Minibinder replacements against a polyketide cyclase

The binder covers a mixed surface on a polyketide cyclase from Mycobacteriaceae: a helical face of nonpolar side chains and lysines, strands bearing valines and aromatic rings, and loops with several charged residues. The binder itself has 64 residues and three helices.

Target sequence: MYPCDPVGLELIKTARFRSTNSVNLSITPGQLWQVLEDAEAWPQWSYVTRMTWTGSGPLRVGSTRAIETRSGGRVVDEIIAWHPQVHLAFRVNAVSVPTEGASVEEFRIEPTPRGCRLTWTLAHDPKKASLGVKLIARTVMSAKYRQYLAKLGKYTEQRFGVSI

Starting binder sequence: MTEEERKRHARFERFAKELASLLFFSVGFLFFFFSADEQADVDLLEAGVIGAKAAKEREKRENN

Predicted structure:
Amino acid sequence: MYPCDPVGLELIKTARFRSTNSVNLSITPGQLWQVLEDAEAWPQWSYVTRMTWTGSGPLRVGSTRAIETRSGGRVVDEIIAWHPQVHLAFRVNAVSVPTEGASVEEFRIEPTPRGCRLTWTLAHDPKKASLGVKLIARTVMSAKYRQYLAKLGKYTEQRFGVSI
Amino acid sequence: MTEEERKRHARFERFAKELASLLFFSVGFLFFFFSADEQADVDLLEAGVIGAKAAKEREKRENN
């Protein structure tokens, strides 16, 4: 496992690479929070293939999880923001492949008249790249993130018995 | 592993490495989100390589 730089939420504002995508869901903020804290749910919609919350006790800032990803990657990340039904964020502590810099993922939840809106942000601070090349990387990653958010929409409709 | 799967995995690895090189990204970063078993993912990485090369050429012209 290769360690990543320890960072906080400030990376969202300062990172040279950032991708932000949203989805409108027909479930409540409380139902969405149940999904986000459920280790067995993450493989049903996201790039996670297996995960475990590490340790014991209630989830909080500082709680860690072990993740297997698509193509067999392994990640250990850590909760850096925990506000039920509102705000969840992680920083990457270690990965199974050599990498440079820091990564933070953030989930923000807003109630809507028909349910809620989830906004998913990835912030990553790589080696130097030109602005035009960063825009292409943002486009590619946003396309993938939108695919995962569409899967989340389908999963939550099936799990909670809602449809549009 | 079938011949078709082997070819797809080879293309995936090539395009992921090339895109990471163009962006100064770690290849491992891309592996979190993409699968060599999905043709659409390989095609998306290829499109990203094409776009990144075009963007670098534009930046060269604009910086002169």
């Amino acid at each position: 496992m290769y360690p990543c730089d320890p960072v906080g939420l400030e990376l969202i504002k300062t990172a040279r690479f950032r991708s932000t995508n949203s989805v409108n869901l027909s479930i409540t903020p409380g139902q969405l929070w149940q999904v986000l804290e459920d280790a067995e749910a993450w493989p049903q919609w996201s790039y996670v293939t297996r995960m475990t919350w590490t340790g014991s006790g209630p989830l909080r800032v500082g709680s860690t999880r072990a993740i297997e990803t698509r193509s067999g990657g392994r990640v250990v990340d850590e909760i850096i923001a925990w506000h039920p039904q509102v705000h969840l964020a992680f920083r990457v502590n270690a990965v199974s492949v050599p990498t440079e810099g820091a990564s933070v993922e953030e989930f923000r939840i807003e109630p809507t008249p028909r349910g809620c809106r989830l906004t998913w942000t990835l912030a990553h601070d790589p080696k130097k790249a030109s602005l035009g090349v960063k825009l292409i990387a943002r486009t590619v990653m946003s396309a993938k993130y939108r695919q995962y958010l569409a899967k989340l929409g389908k999963y939550t409709e099936q799990r909670f018995g809602v449809s549009i | 592993m079938t011949e078709e799967e082997r070819k797809r995995h080879a293309r995936f690895e090539r395009f992921a490495k090339e895109l990471a090189s163009l962006l100064f990204f770690s290849v491992g970063f891309l592996f979190f989100f993409f699968s060599a078993d999905e043709q659409a993912d390989v095609d998306l990485l290829e499109a990203g390589v094409i776009g990144a090369k075009a963007a670098k050429e534009r930046e060269k012209r604009e910086n002169n």

All structures and binding outcomes here come from computation, and none has been measured. Each round alters the working design, the best binder so far, and is compared with it.

Round 1. Problem: The binder's loop residue S35 rests against target R70. What does S35W do?

Solution: It brings a large predicted loss. The variant has no reliable placement on the target, perhaps because tryptophan is too bulky for this loop.

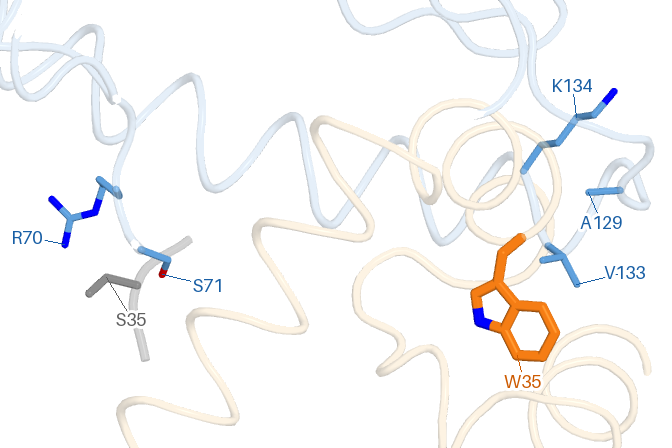
S35W laid onto the earlier pose, with the old side chain gray, the new one orange and target residues, including R70 and S71, blue. Each close-up shows one of several predicted models, with close polar atoms joined by dashes; the text goes by what most predictions agree on, which may be fewer bonds.

Round 2. Problem: F33 in binder helix 2 contacts target Y47, M141 and Y145, and its backbone hydrogen-bonds to Y148. E59 in helix 3 hydrogen-bonds to target S130 and the G132 backbone. How do F33M and E59R fare together?

Solution: Computed binding goes down sharply. No dependable pose emerges, and either replacement could be responsible.

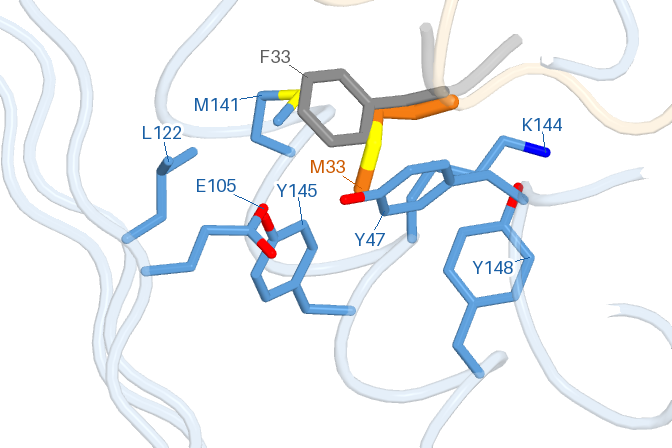
F33M with target Y47, M141, Y145 and Y148.

Round 3. Problem: The binder's loop residue S26 touches target T99 and hydrogen-bonds to the P98 backbone, while A55 in helix 3 meets target G132. What follows from S26A with A55T?

Solution: The pair is expected to hurt badly, and the binder's position becomes uncertain. Losing the serine hydroxyl may matter, but its effect is not isolated.

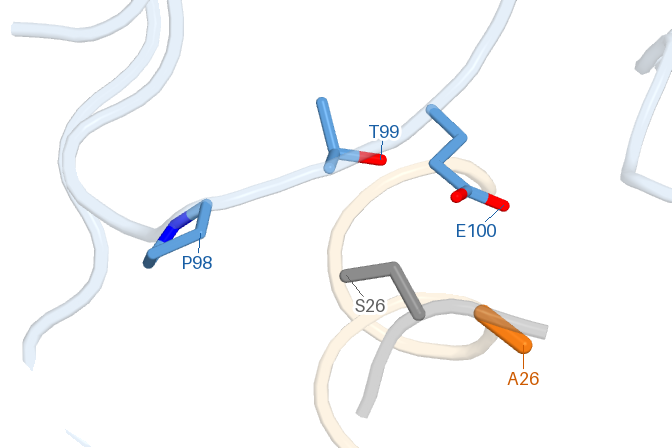
S26A laid onto the earlier pose, beside target P98, T99 and E100.

Round 4. Problem: F34, in a binder loop, lies against target V140, M141 and K144. Does F34D help or hurt?

Solution: The predicted loss is large, with no trustworthy pose. A short, charged aspartate probably cannot replace a ring on this largely nonpolar patch.

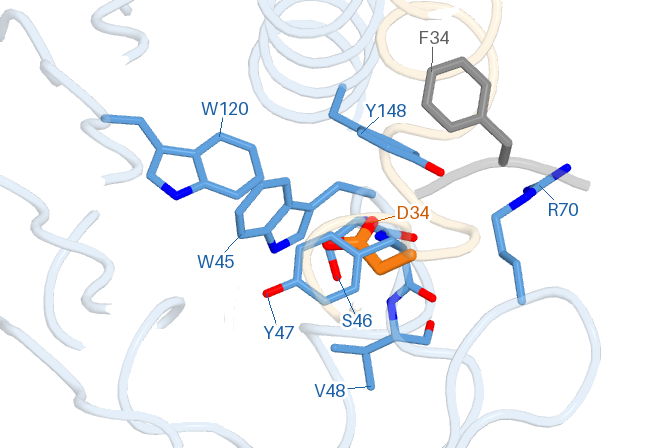
F34D laid onto the earlier pose, with target Y47, R70 and Y148.

Round 5. Problem: F32 in binder helix 2 contacts target T69, V75 and V95. What does F32R do?

Solution: Computed binding goes up greatly, and F32R enters the working design. Arginine touches target Y47, T69 and V75. Elsewhere, binder F25 reaches target A137, and binder S26 loses its hydrogen bond. A flexible chain with a charged tip may suit this partly polar site better than a ring.

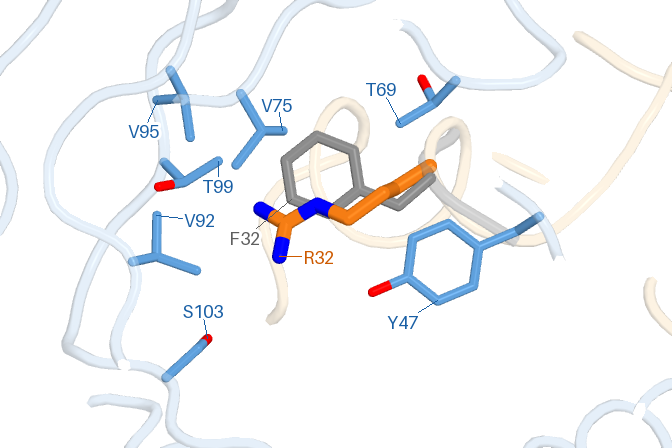
F32R among target Y47, T69, V75 and V95.

Round 6. Problem: The binder's loop residue F24 leans on target K128. How does F24G fare?

Solution: It gives a predicted gain and is carried forward. Glycine only grazes target P126 and K128. Binder D41 gains a salt bridge to target R70, while binder S26 leaves target T99. The loop may benefit more from glycine's backbone freedom than from the ring's contact.

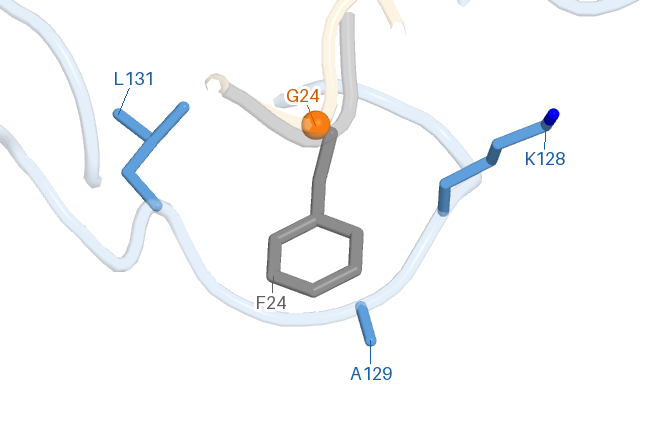
F24G beside target K128, A129 and L131.

Round 7. Problem: L19 in binder helix 1 just brushes target V140. What comes of L19V?

Solution: It is expected to hurt. Valine makes no consistent target contact, although binder L44 now meets target K144. Valine's shorter reach or lower helix preference could explain the result.

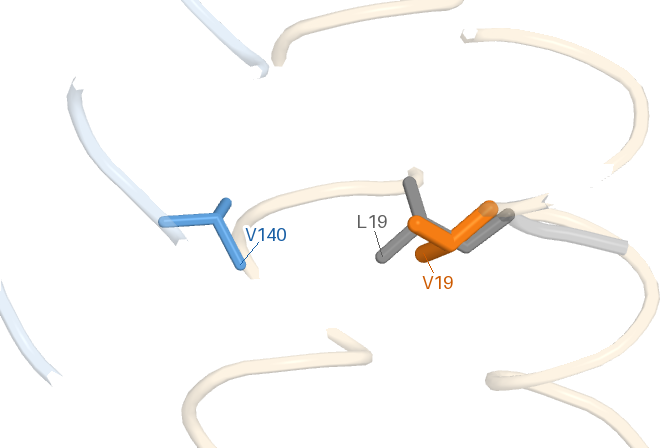
L19V near target V140.

Round 8. Problem: G24 in the binder loop lightly touches target P126 and K128. What does G24V do?

Solution: Computed binding drops steeply. Valine contacts target K128 and A129, binder F29 reaches target M141, and binder R32 pairs with target E105, but binder D41 loses target R70. Since glycine outranks both valine and phenylalanine, loop shape probably matters more here than added contact.

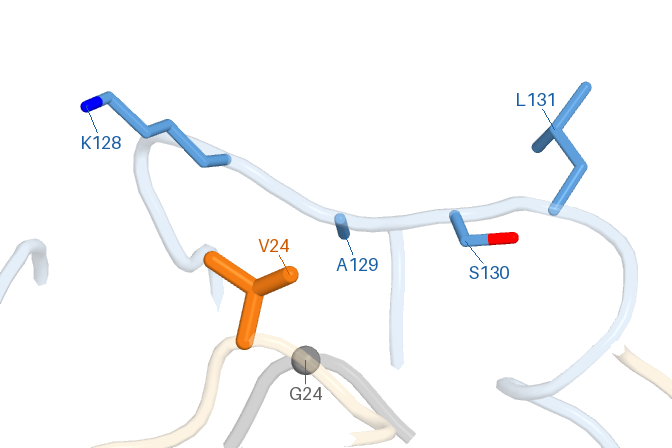
G24V with target K128, A129, S130 and L131.

Round 9. Problem: In binder helix 3, G48 skims target I136 and V140, and A55 skims target V133. How do G48A and A55V fare together?

Solution: The result is a predicted loss. A48 settles against target V140, and V55 against target V133 and I136, but contacts with target R70, V75 and A143 are lost elsewhere. The added bulk may shift the binder.

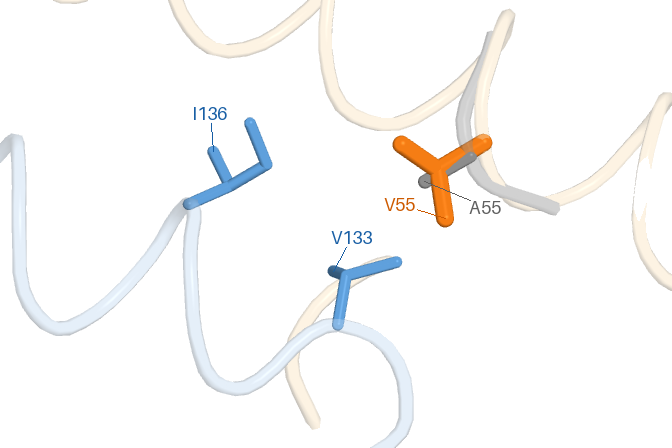
A55V beside target V133 and I136.

Round 10. Problem: F29 in binder helix 2 sits against target L122 and H124. What is the effect of F29R?

Solution: It is expected to hurt severely, and no convincing complex is modelled. Burying a charge against this strand is probably costly.

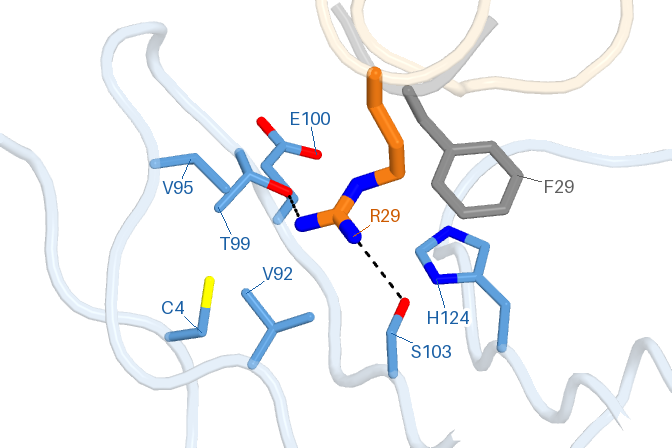
F29R with target V92, V95, E100 and H124.

Round 11. Problem: L44 in binder helix 3 contacts target V140 and A143. What does L44I do?

Solution: Computed binding is essentially unchanged, so leucine stays. Isoleucine keeps the contact with target V140, which binder L19 now also meets more closely. Either nonpolar side chain seems adequate.

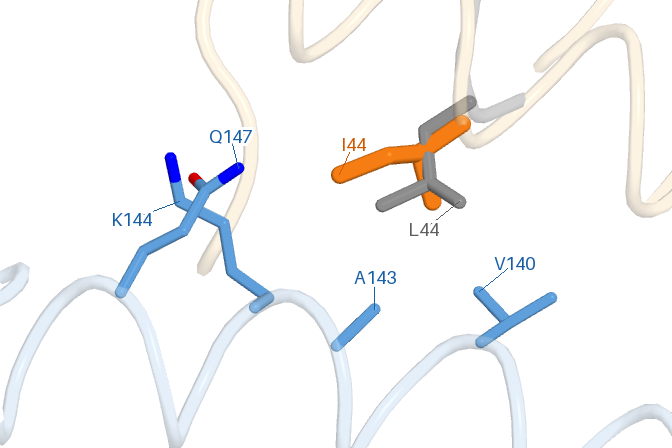
L44I with target V140, A143, K144 and Q147.

Round 12. Problem: Binder F34 covers target V140, M141 and K144, and its backbone hydrogen-bonds to S71. Binder L44 touches target V140 and A143. What follows from F34M with L44Q?

Solution: A large predicted loss follows. Methionine keeps only the backbone bond, glutamine scarcely reaches the target helix, and contacts with target L122 and R70 are lost elsewhere. Reduced nonpolar cover is a likely cause, though the two effects cannot be separated.

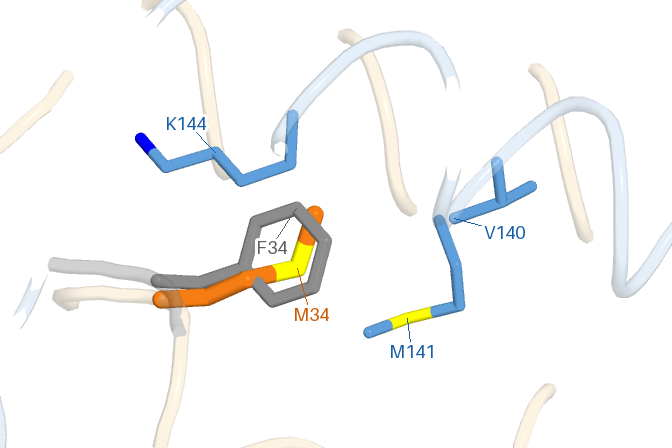
F34M with target V140, M141 and K144.

Round 13. Problem: Binder F33 lies among target Y47, M141 and Y145, and binder S35 adjoins target R70. How do F33Y and S35P fare?

Solution: Computed binding falls a long way, leaving the pose unresolved. The extra hydroxyl, proline's rigid backbone or both may be to blame.

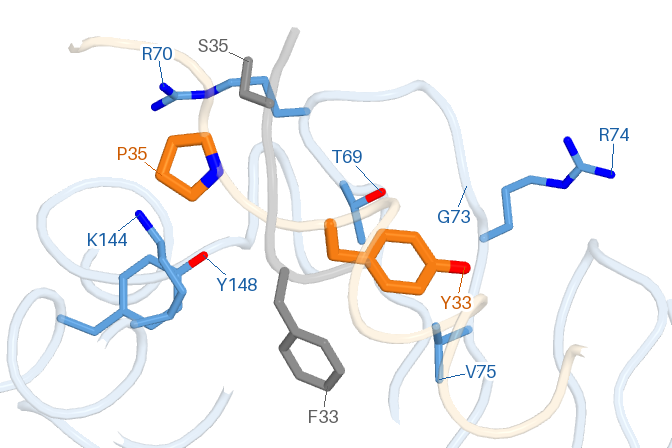
F33Y and S35P with target T69, R70, K144 and Y148.

Round 14. Problem: The ring of binder F29 meets target L122 and H124. What does F29H do?

Solution: The predicted loss is large. Histidine keeps target H124 but loses L122. Elsewhere, contacts form with target T99 and E105, while others with V75, S71 and R70 break. Together with F29R, this suggests that the site needs a nonpolar side chain.

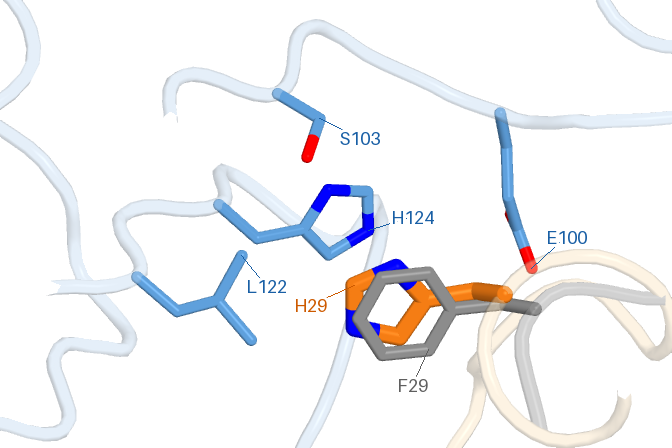
F29H with target E100, S103, L122 and H124.

Round 15. Problem: L23 in binder helix 1 nestles against target V133, I136 and A137. Does L23K help or hurt?

Solution: It is expected to hurt greatly. Lysine keeps those contacts and hydrogen-bonds to the target's V133 backbone, while binder D41 loses target R70. The new bond probably cannot repay the cost of placing a charge among nonpolar residues.

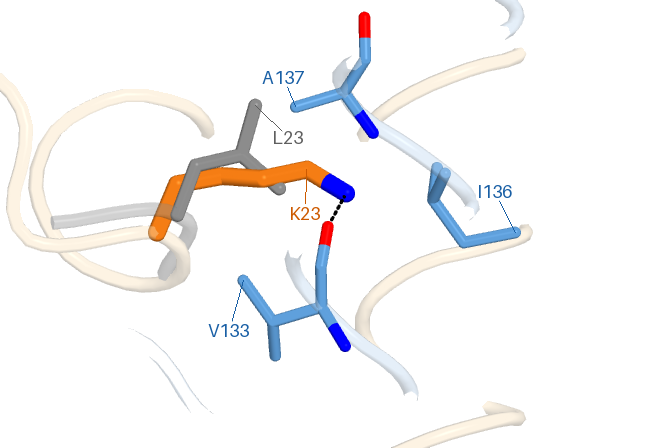
L23K beside target V133, I136 and A137.

Round 16. Problem: The binder's loop residue F25 contacts target F17, H124, P126, L131 and A137. F31 in helix 2 touches target S71 and hydrogen-bonds to it through the backbone. What comes of F25W with F31K?

Solution: Computed binding goes up, and both join the working design. Tryptophan trades target L131 for M141, while lysine stays on S71 but loses the backbone-to-backbone bond. Binder L23 and K56 gain hydrogen bonds to target S130 and L131, respectively. A broader ring or a more polar neighbor for S71 might help, but neither is tested alone.

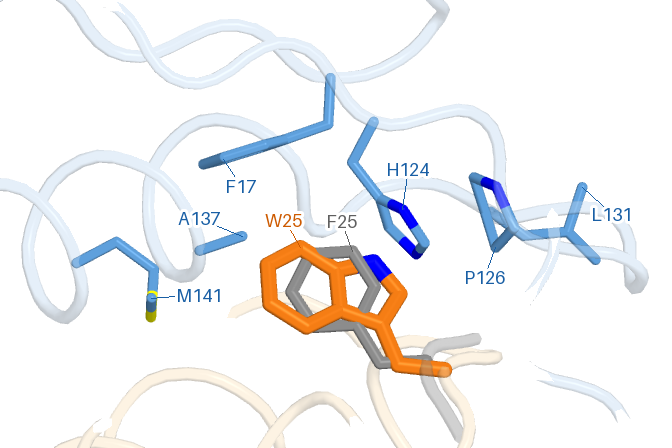
F25W among target F17, H124, P126, L131, A137 and M141.

Round 17. Problem: Binder W25 contacts target F17, H124, P126, A137 and M141, and binder S35 touches target R70. How do W25F and S35G fare?

Solution: Predicted binding holds about level, and the working design stands. Phenylalanine swaps target M141 for L131, and glycine only brushes R70 and S71. Hydrogen bonds to target S130 and L131 give way to one with G132, and binder D37 forms a salt bridge with target R70. Either ring appears workable, though the replacements could offset each other.

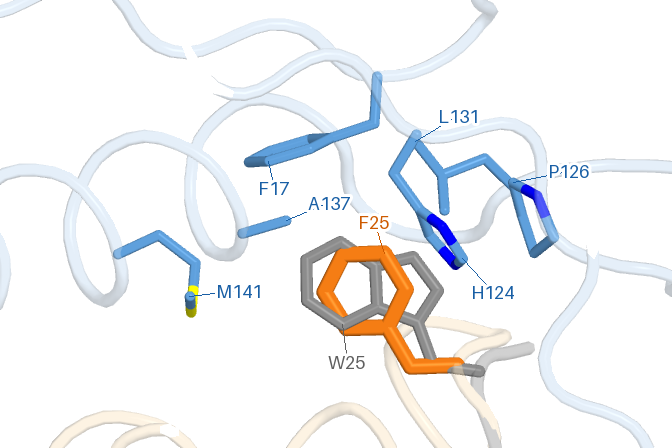
W25F among target F17, H124, P126, L131, A137 and M141.

Round 18. Problem: L30 in binder helix 2 grazes target M141, while binder F34 covers target V140, M141 and K144. What do L30R and F34V do together?

Solution: They cause a heavy predicted loss, with no reliable placement. This fits a need for the ring at position 34, although the arginine may contribute.

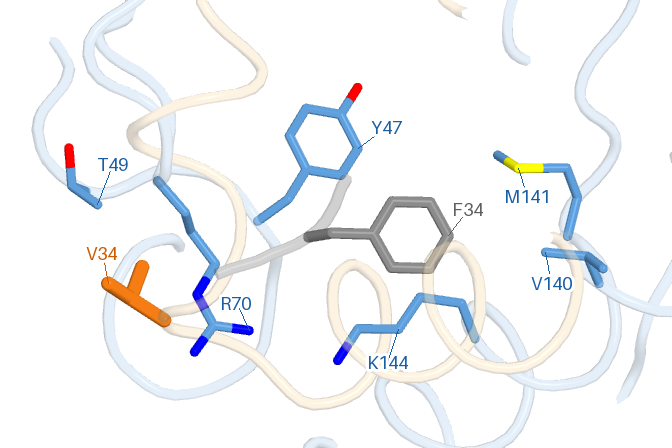
F34V laid onto the earlier pose, with target V140, M141 and K144.

Round 19. Problem: Binder F33 contacts target Y47, M141 and Y145, with a backbone hydrogen bond to Y148. What is the effect of F33E?

Solution: Computed binding goes down. Glutamate keeps these contacts and adds a hydrogen bond to target Y145, amid gains and losses elsewhere. Removing water from its charge may cost more than that bond returns.

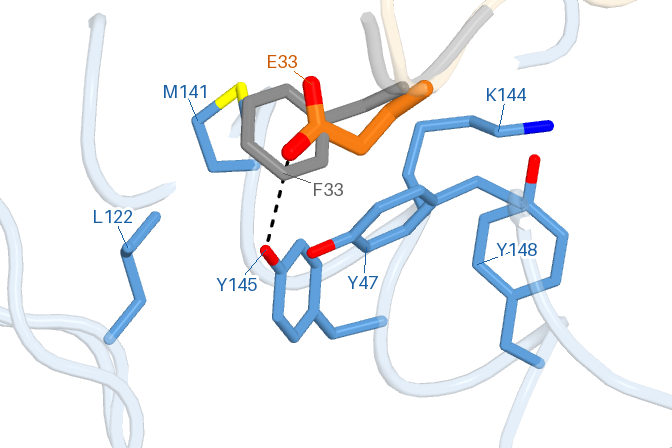
F33E with target Y47, M141, Y145 and Y148.

The best design overall carries F24G, F25W, F31K and F32R. It shows a large predicted gain over the start, and its interface is modelled with confidence.

Final binder sequence: MTEEERKRHARFERFAKELASLLGWSVGFLKRFFSADEQADVDLLEAGVIGAKAAKEREKRENN

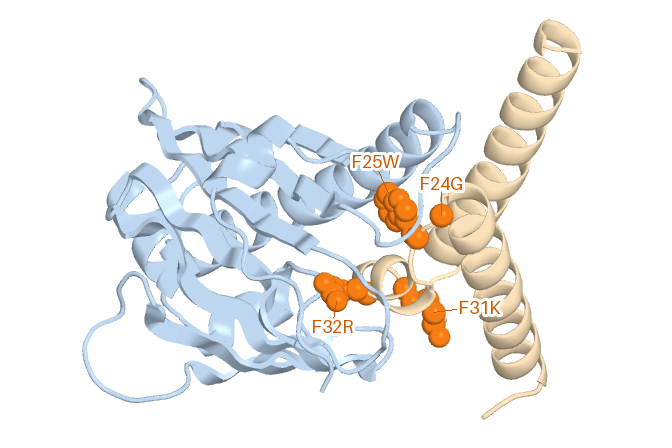
The whole final complex, with the target pale blue, the binder pale orange and side chains that differ from the start as orange spheres.

The predictions favor a nonpolar core on the binder: leucine at 23 against target V133 and A137, an aromatic ring at 25 near target F17 and P126, and phenylalanines at 29, 33 and 34 covering target L122, H124 and the helix around M141. Leucine or isoleucine serves at 44.

Around that core they favor glycine at 24 and arginine at 32, which in the final model forms a salt bridge with target E100. Binder K31 meets target S71, and binder E38 and D41, though never varied, pair with target R70 and K144.

The predictions argue against the charges tried at binder positions 23, 29, 33 and 34, as well as histidine at 29, valine at 19 or 24, tryptophan at 35, and enlarging 48 and 55 together. New contacts alone do not ensure a predicted gain when a side chain suits its surroundings poorly.